Substitutions in a minibinder against a plant leucine-rich repeat protein

The target was a leucine-rich repeat-containing protein with a plant-type N-terminal domain, from the BOP clade of grasses; the sequence used may represent a single domain. The site lay mainly near its C-terminus and comprised a short helical stretch, a β-strand and the flanking loops.

Target sequence: MFMPKSPMDTLHFSCIQIAIALLLFTHANSTTEGSTSALHPNDAIPSCVAGEKSALLAFRAGLSDPANLLSSWKGDDCCRWKGVYCSNRTGHVVKLDLRGDESRQMLAGNISSSLLGLDHLRYLDLSCNSFDKIQMPEFMGSLHQLRYLDLSASLFIGRIPPQLGNLSNLWYLNLGSDE

Starting minibinder, 73 residues: MEEDFNKKFPSVHEFLKAAIEFASQREGAQLFFEPEDNVIIFKHGGKKIKYELVFNPDDGSVELKEDIEELPQ

Predicted starting complex, target first:
């Protein structure tokens, strides 16, 4: 990440800047994917694990996505879906990056416990979305492989669930807002 | 806050669990863990408290060092 991160002062602007940086990062990868990128099809590269694809589709079904942020979630290989990142060795989903962006493309609705089907997940970013009708889900404390959890700036109501304390591998945690 | 002077925890995990439990008791509480600076920030009710984490590499324990500056919010 190029930009210095302000932890609390300009989280509203930080979300905008982080989204811009991520888009530029993704755009650069897309436009230069002819180089050493992992886009080369390989018969030995595992495809999306079917149970994890099902978990992701169930998770999508619980969301409200009026801006079609998840429009790329089509086809047989969930490892090609925007925001879904898989292990090159096993095909398991290891990272889910669904940070909202500056265009106000924000997810809402419910966060389904179907995410528990991603039992190799190490990175979860649901920041900068609009989950203003639900609390942070208690079940996230059962994603035992998580190392990175960002739920910031997503308008969750209520209290931080104590079950998040069960995440014994966590190295990064952001449960804040831009206040 | 001044919950504990020189509070010690046997590991980062035990510290984070305690911090999350503390924050979970307060509606609207916010919690950041900033790994680059070994800092945790707690915000609630317009108040902000910053703790520095001091790691003991010999046993993996963690000690809190409270920020001596109270920031008005």
């Amino acid at each position: 990440m190029f930009m210095p991160k302000s932890p609390m002062d300009t989280l509203h602007f930080s979300c905008i800047q982080i989204a811009i940086a991520l888009l530029l990062f993704t755009h650069a990868n897309s436009t230069t994917e002819g180089s050493t990128s992992a886009l080369h099809p390989n018969d030995a590269i595992p495809s999306c694990v079917a149970g994890e694809k099902s978990a992701l589709l169930a998770f999508r079904a619980g969301l409200s996505d009026p801006a079609n942020l998840l429009s790329s979630w089509k086809g047989d290989d969930c490892c090609r879906w925007k925001g879904v990142y898989c292990s090159n060795r096993t095909g398991h989903v290891v990272k889910l990056d669904l940070r909202g962006d500056e265009s106000r493309q924000m997810l809402a609705g419910n966060i389904s416990s179907s995410l528990l089907g991603l039992d190799h997940l190490r990175y979860l970013d649901l920041s900068c979305n609009s989950f203003d009708k639900i609390q942070m889900p208690e079940f996230m404390g059962s994603l035992h492989q998580l190392r990175y959890l960002d739920l910031s700036a997503s308008l969750f109501i209520g209290r931080i669930p104590p079950q998040l304390g069960n995440l014994s591998n966590l190295w990064y945690l952001n449960l804040g807002s831009d206040e | 806050m001044e919950e504990d002077f020189n509070k010690k925890f046997p590991s980062v995990h035990e510290f984070l669990k305690a911090a999350i439990e503390f924050a979970s008791q307060r509606e609207g509480a916010q919690l950041f863990f900033e790994p680059e600076d070994n800092v945790i920030i707690f915000k609630h009710g317009g108040k902000k408290i910053k703790y520095e984490l001091v790691f003991n590499p010999d046993d993996g324990s963690v000690e809190l060092k409270e920020d001596i500056e109270e920031l008005p919010q």

All complexes were computed models, and all binding outcomes were predictions rather than measurements.

In the starting design, binder helix 1 lay against the target's helical stretch, with Ile20 contacting target Pro162, Leu164, Gly165 and Leu173. Binder strand 2 paired with the target strand through backbone hydrogen bonds. Each variant carried one substitution in the best design so far, called the parent, which was replaced only where stated.

1. The Ser24 to Ile variant showed greatly reduced predicted binding. Ser24, in binder helix 1, had rested against target Pro162, whereas the variant could not be placed reliably on the target. The bulkier, branched side chain probably did not fit where the helix approached this proline.

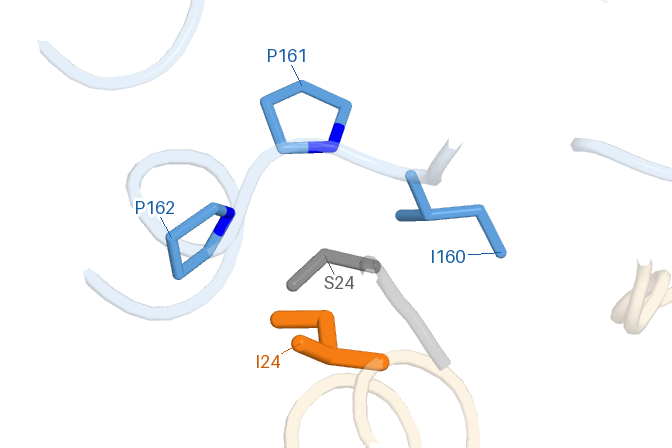
Binder Ser24 to Ile, with the old side chain in gray, the new one in orange, and target Ile160, Pro161 and Pro162 in blue. These views use one predicted model apiece and draw its polar contacts as dashes; the text counts only contacts that most of the models share.

2. Relative to the parent, Asp37 to Glu strengthened the modelled association, and it was carried forward. This binder loop position made no persistent target contact with either side chain. The substitution kept the negative charge and added a methylene group. The binder shifted on the target, but the contacts did not explain the gain.

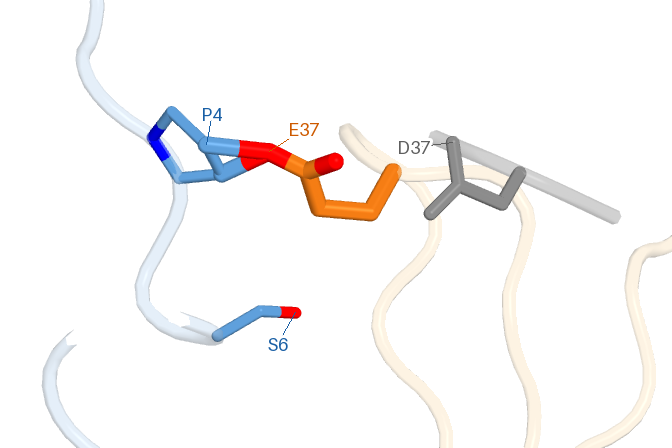
Binder Asp37 to Glu, with target Pro4 and Ser6.

3. Glu21 to Trp was predicted to have essentially no effect. Glu21, in binder helix 1, had no lasting contact with the target, and the large indole only grazed target Pro162. As the binder shifted, its Glu27 gained contact with target Arg159 while its Ser24 lost contact with target Ile160, changes that may have offset each other.

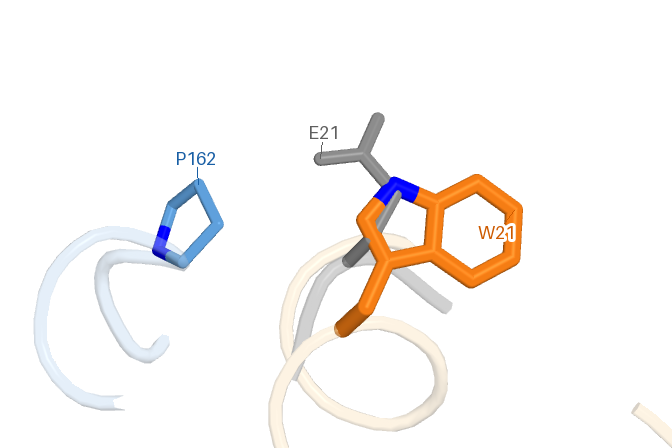
Binder Glu21 to Trp, with target Pro162.

4. The Leu31 to Tyr variant was predicted to perform far worse than the parent. Leu31, in binder strand 2, had formed a backbone hydrogen bond with target Leu175; with tyrosine, no dependable complex emerged. Tyrosine offers the same backbone groups, so its larger, more polar side chain was the likely obstacle to strand pairing.

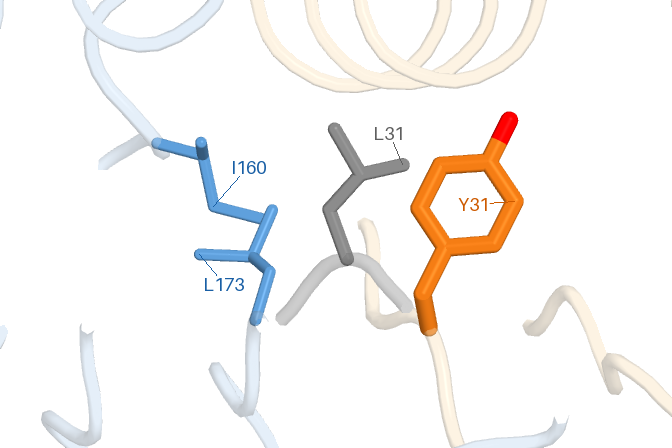
Binder Leu31 to Tyr, with target Ile160 and Leu173.

5. The Leu16 to Val variant showed sharply reduced binding in the model. Leu16, in binder helix 1, had lightly touched target Leu170, and the shorter valine kept no regular target contact. The binder moved: its Glu27 met target Arg159, but its Ser24 and Phe33 lost their packing against target Ile160 and Trp171, respectively. Leucine may have helped hold the helix and strand in position, a role less suited to valine, which is also a poorer helix former.

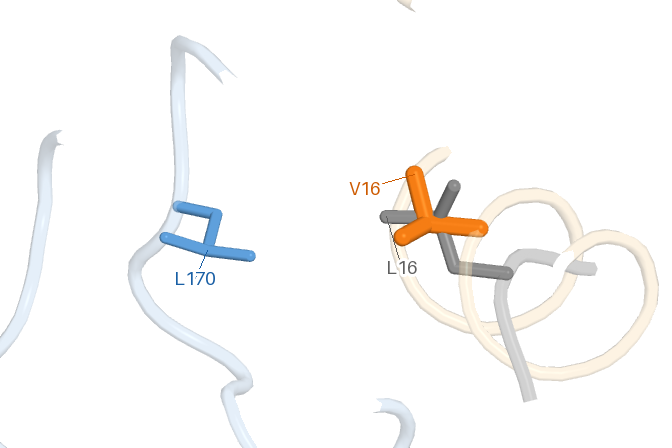
Binder Leu16 to Val, with target Leu170.

6. Relative to the parent, Ser24 to Phe greatly weakened the predicted association. In this parent, the binder's serine sat against both Ile160 and Pro162 of the target. With phenylalanine, the binder's placement became uncertain. Although these neighbors were nonpolar, they apparently left too little room for an aromatic ring.

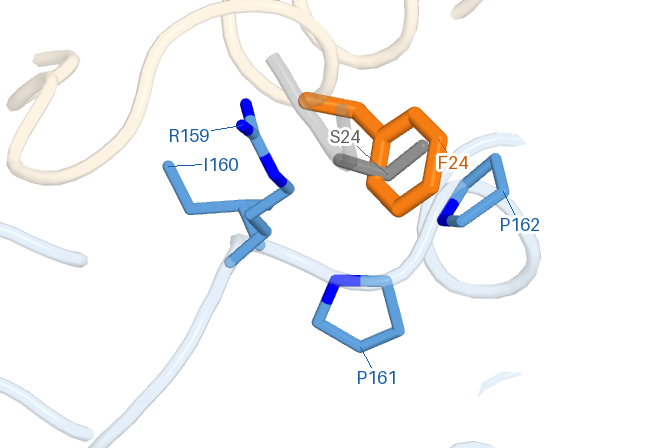
Binder Ser24 to Phe, with target Arg159, Ile160, Pro161 and Pro162.

7. Ala29 to Ile was computed to be highly unfavorable. Ala29, in the binder loop before strand 2, had brushed target Ile160 and Leu175; isoleucine kept only the marginal contact with Ile160. In the shifted complex, binder Ser24 lost contact with target Ile160, and binder Glu27 packed against target Arg159 but lost its salt bridge to it. The added bulk plausibly displaced the loop.

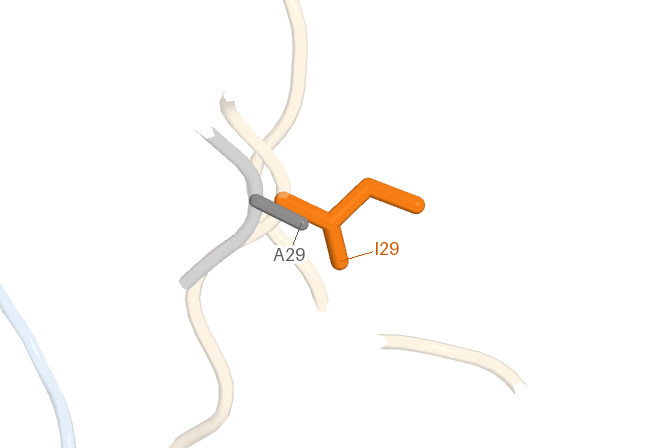
Binder Ala29 to Ile, with the parent overlaid on the variant's pose and no target residue near enough to draw.

8. The Ser24 to Trp variant was expected to perform far worse than the parent. Where the binder's serine had fitted against target Ile160 and Pro162, tryptophan gave no credible bound arrangement. Isoleucine, phenylalanine and tryptophan had thus behaved alike despite their different shapes, suggesting a size limit, although loss of the serine hydroxyl could also have contributed.

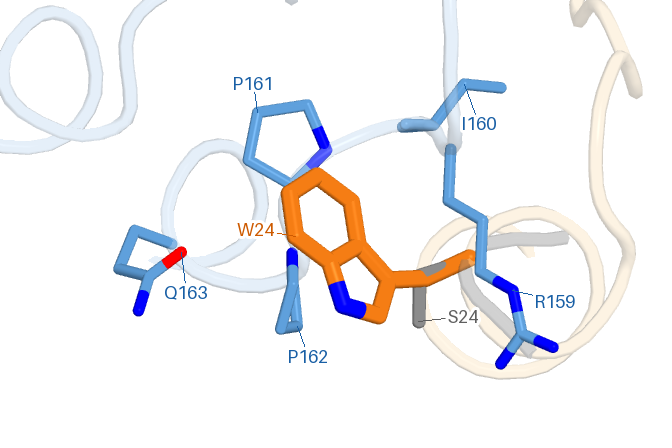
Binder Ser24 to Trp, overlaid on the parent's pose, with target Arg159, Ile160, Pro161, Pro162 and Gln163.

9. The Leu31 to Trp variant showed much lower predicted binding. The parent's backbone had paired with target Leu175 at this position, but the variant had no well-defined position on the target. Together with the tyrosine result, this suggested that large aromatic side chains could not be accommodated where the strands met.

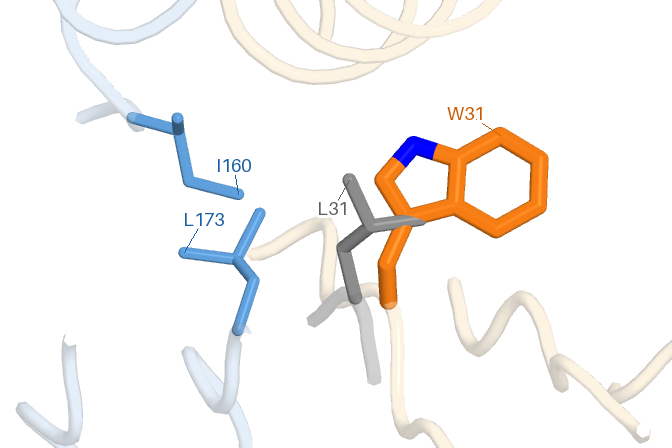
Binder Leu31 to Trp, overlaid on the parent's pose, with target Ile160 and Leu173.

10. Relative to the parent, Pro35 to Gly greatly strengthened the modelled association, and it was retained. Pro35, in the binder loop after strand 2, had packed against target Trp171; glycine instead formed a backbone hydrogen bond with that residue. Proline lacks an amide hydrogen and restricts the backbone, so glycine probably allowed the strand pairing to extend. Binder Leu16 also settled against target Leu170, while binder Ser24 lost contact with target Ile160.

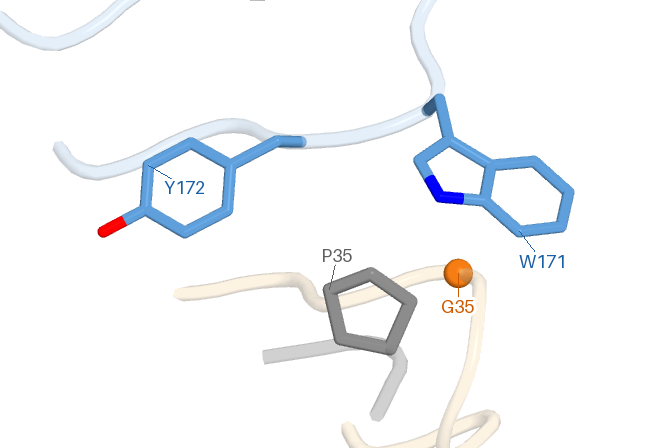
Binder Pro35 to Gly, with target Trp171 and Tyr172.

11. Glu27 to Pro was predicted to be roughly neutral. In this parent, the binder's loop glutamate only skimmed target Gly158 and Arg159, whereas proline packed against Arg159. The new packing may have compensated for the loss of a negative charge near the arginine.

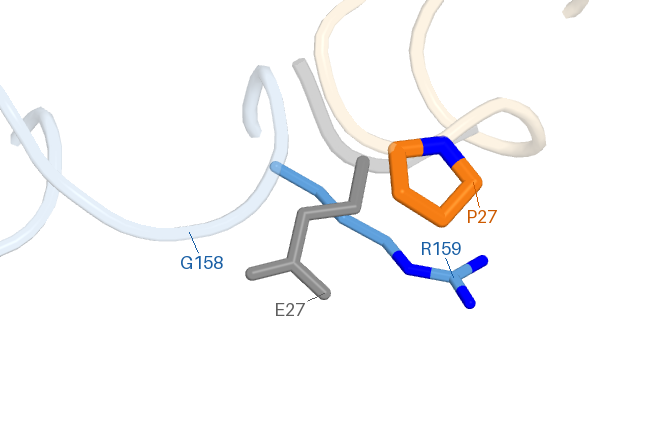
Binder Glu27 to Pro, with target Gly158 and Arg159.

12. The Ala29 to Gly variant performed worse than the parent in the prediction. Both residues made only faint contact with target Ile160 and Leu175. Binder Ser24 and Leu31 even gained packing against target Ile160 and Leu173, respectively, so the contacts did not account for the decline. Glycine may have made the loop too flexible, with alanine providing some restraint without the bulk of isoleucine.

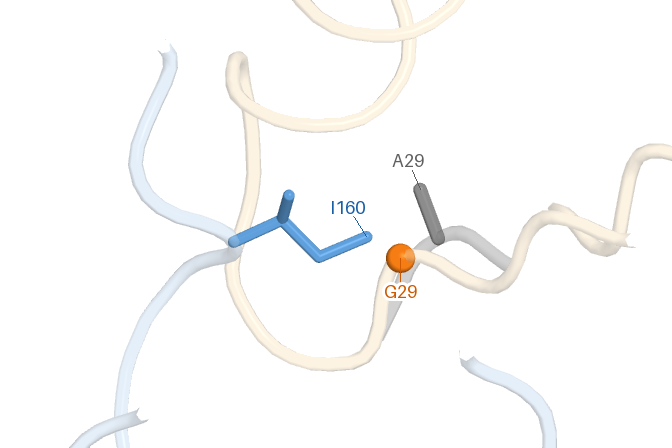
Binder Ala29 to Gly, with target Ile160.

13. The His13 to Ser variant showed essentially unchanged predicted binding. At this position in binder helix 1, histidine and serine each lay against target Ser168. A small polar side chain therefore appeared sufficient in this parent.

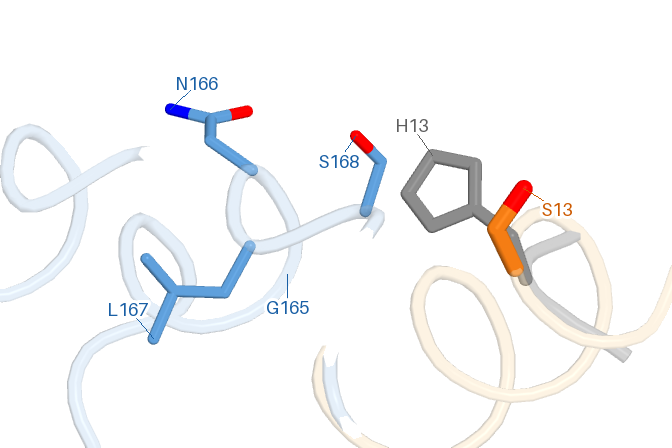
Binder His13 to Ser, with target Gly165, Asn166, Leu167 and Ser168.

14. Relative to the parent, Glu34 to Asp strengthened the computed association, and the variant became the new parent. This residue of binder strand 2 packed against target Tyr172 before and after. Binder Phe33 gained contact with that tyrosine, and binder His13 formed a hydrogen bond to the backbone of target Gly165. With charge unchanged, the shorter side chain may have let the interface close more snugly.

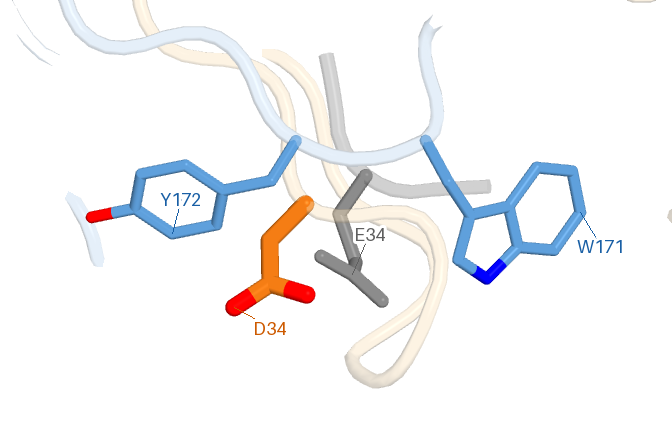
Binder Glu34 to Asp, with target Trp171 and Tyr172.

15. Phe33 to Leu was predicted to be unfavorable. Phe33, in binder strand 2, had packed against target Trp171, Tyr172 and Leu173. Leucine preserved the backbone hydrogen bond with Leu173 but lost this packing, and the bond from binder His13 to target Gly165 also disappeared. The broad aromatic ring seemed to supply a fit that the smaller hydrophobic side chain could not.

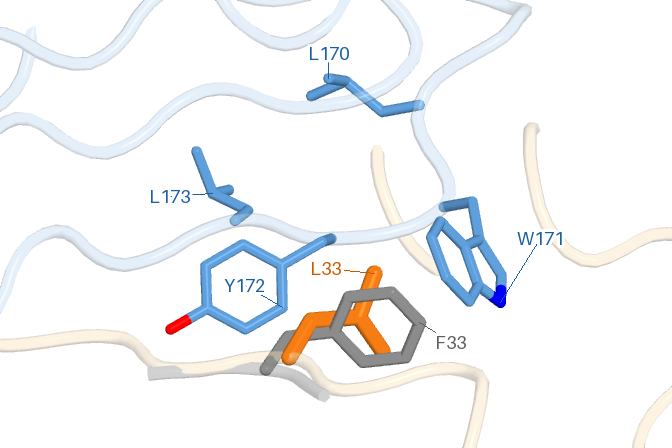
Binder Phe33 to Leu, with target Leu170, Trp171, Tyr172 and Leu173.

The best design combined Asp37 to Glu, Pro35 to Gly and Glu34 to Asp. It was predicted to bind far better than the starting design, and its interface was modelled with confidence.

Final sequence: MEEDFNKKFPSVHEFLKAAIEFASQREGAQLFFDGEENVIIFKHGGKKIKYELVFNPDDGSVELKEDIEELPQ

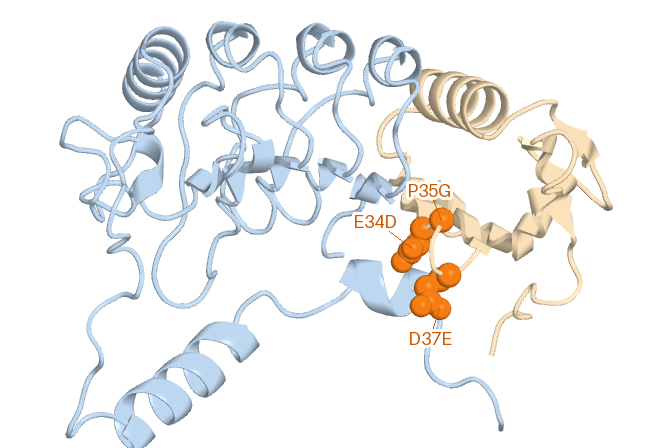
The final complex, with the target in pale blue, the binder in pale orange, and side chains that differ from the start as orange spheres.

Overall, the predictions favored a binder that paired its backbone with the target strand, joining binder Leu31, Phe33 and Gly35 to target Leu175, Leu173 and Trp171, respectively. Along this binder segment, they preferred leucine to large aromatics at position 31, phenylalanine to leucine at 33, the shorter acid at 34 and glycine to proline at 35. Glutamate was preferred at 37 for no evident reason. Binder Gln30, Phe32, Glu36 and Lys43 added hydrogen bonds, packing and a salt bridge in the model, but were not varied.

Binder helix 1 supplied the other main contact surface, centered on the untested, hydrophobic Ile20. In and after this helix, the predictions favored the reach of leucine at 16, a small serine at 24, and alanine over both glycine and isoleucine at 29. Positions 13, 21 and 27 each tolerated the one alternative tried. The changes most clearly disfavored were shortening binder Leu16 and adding bulk at binder positions 24, 29 and 31, near target Ile160.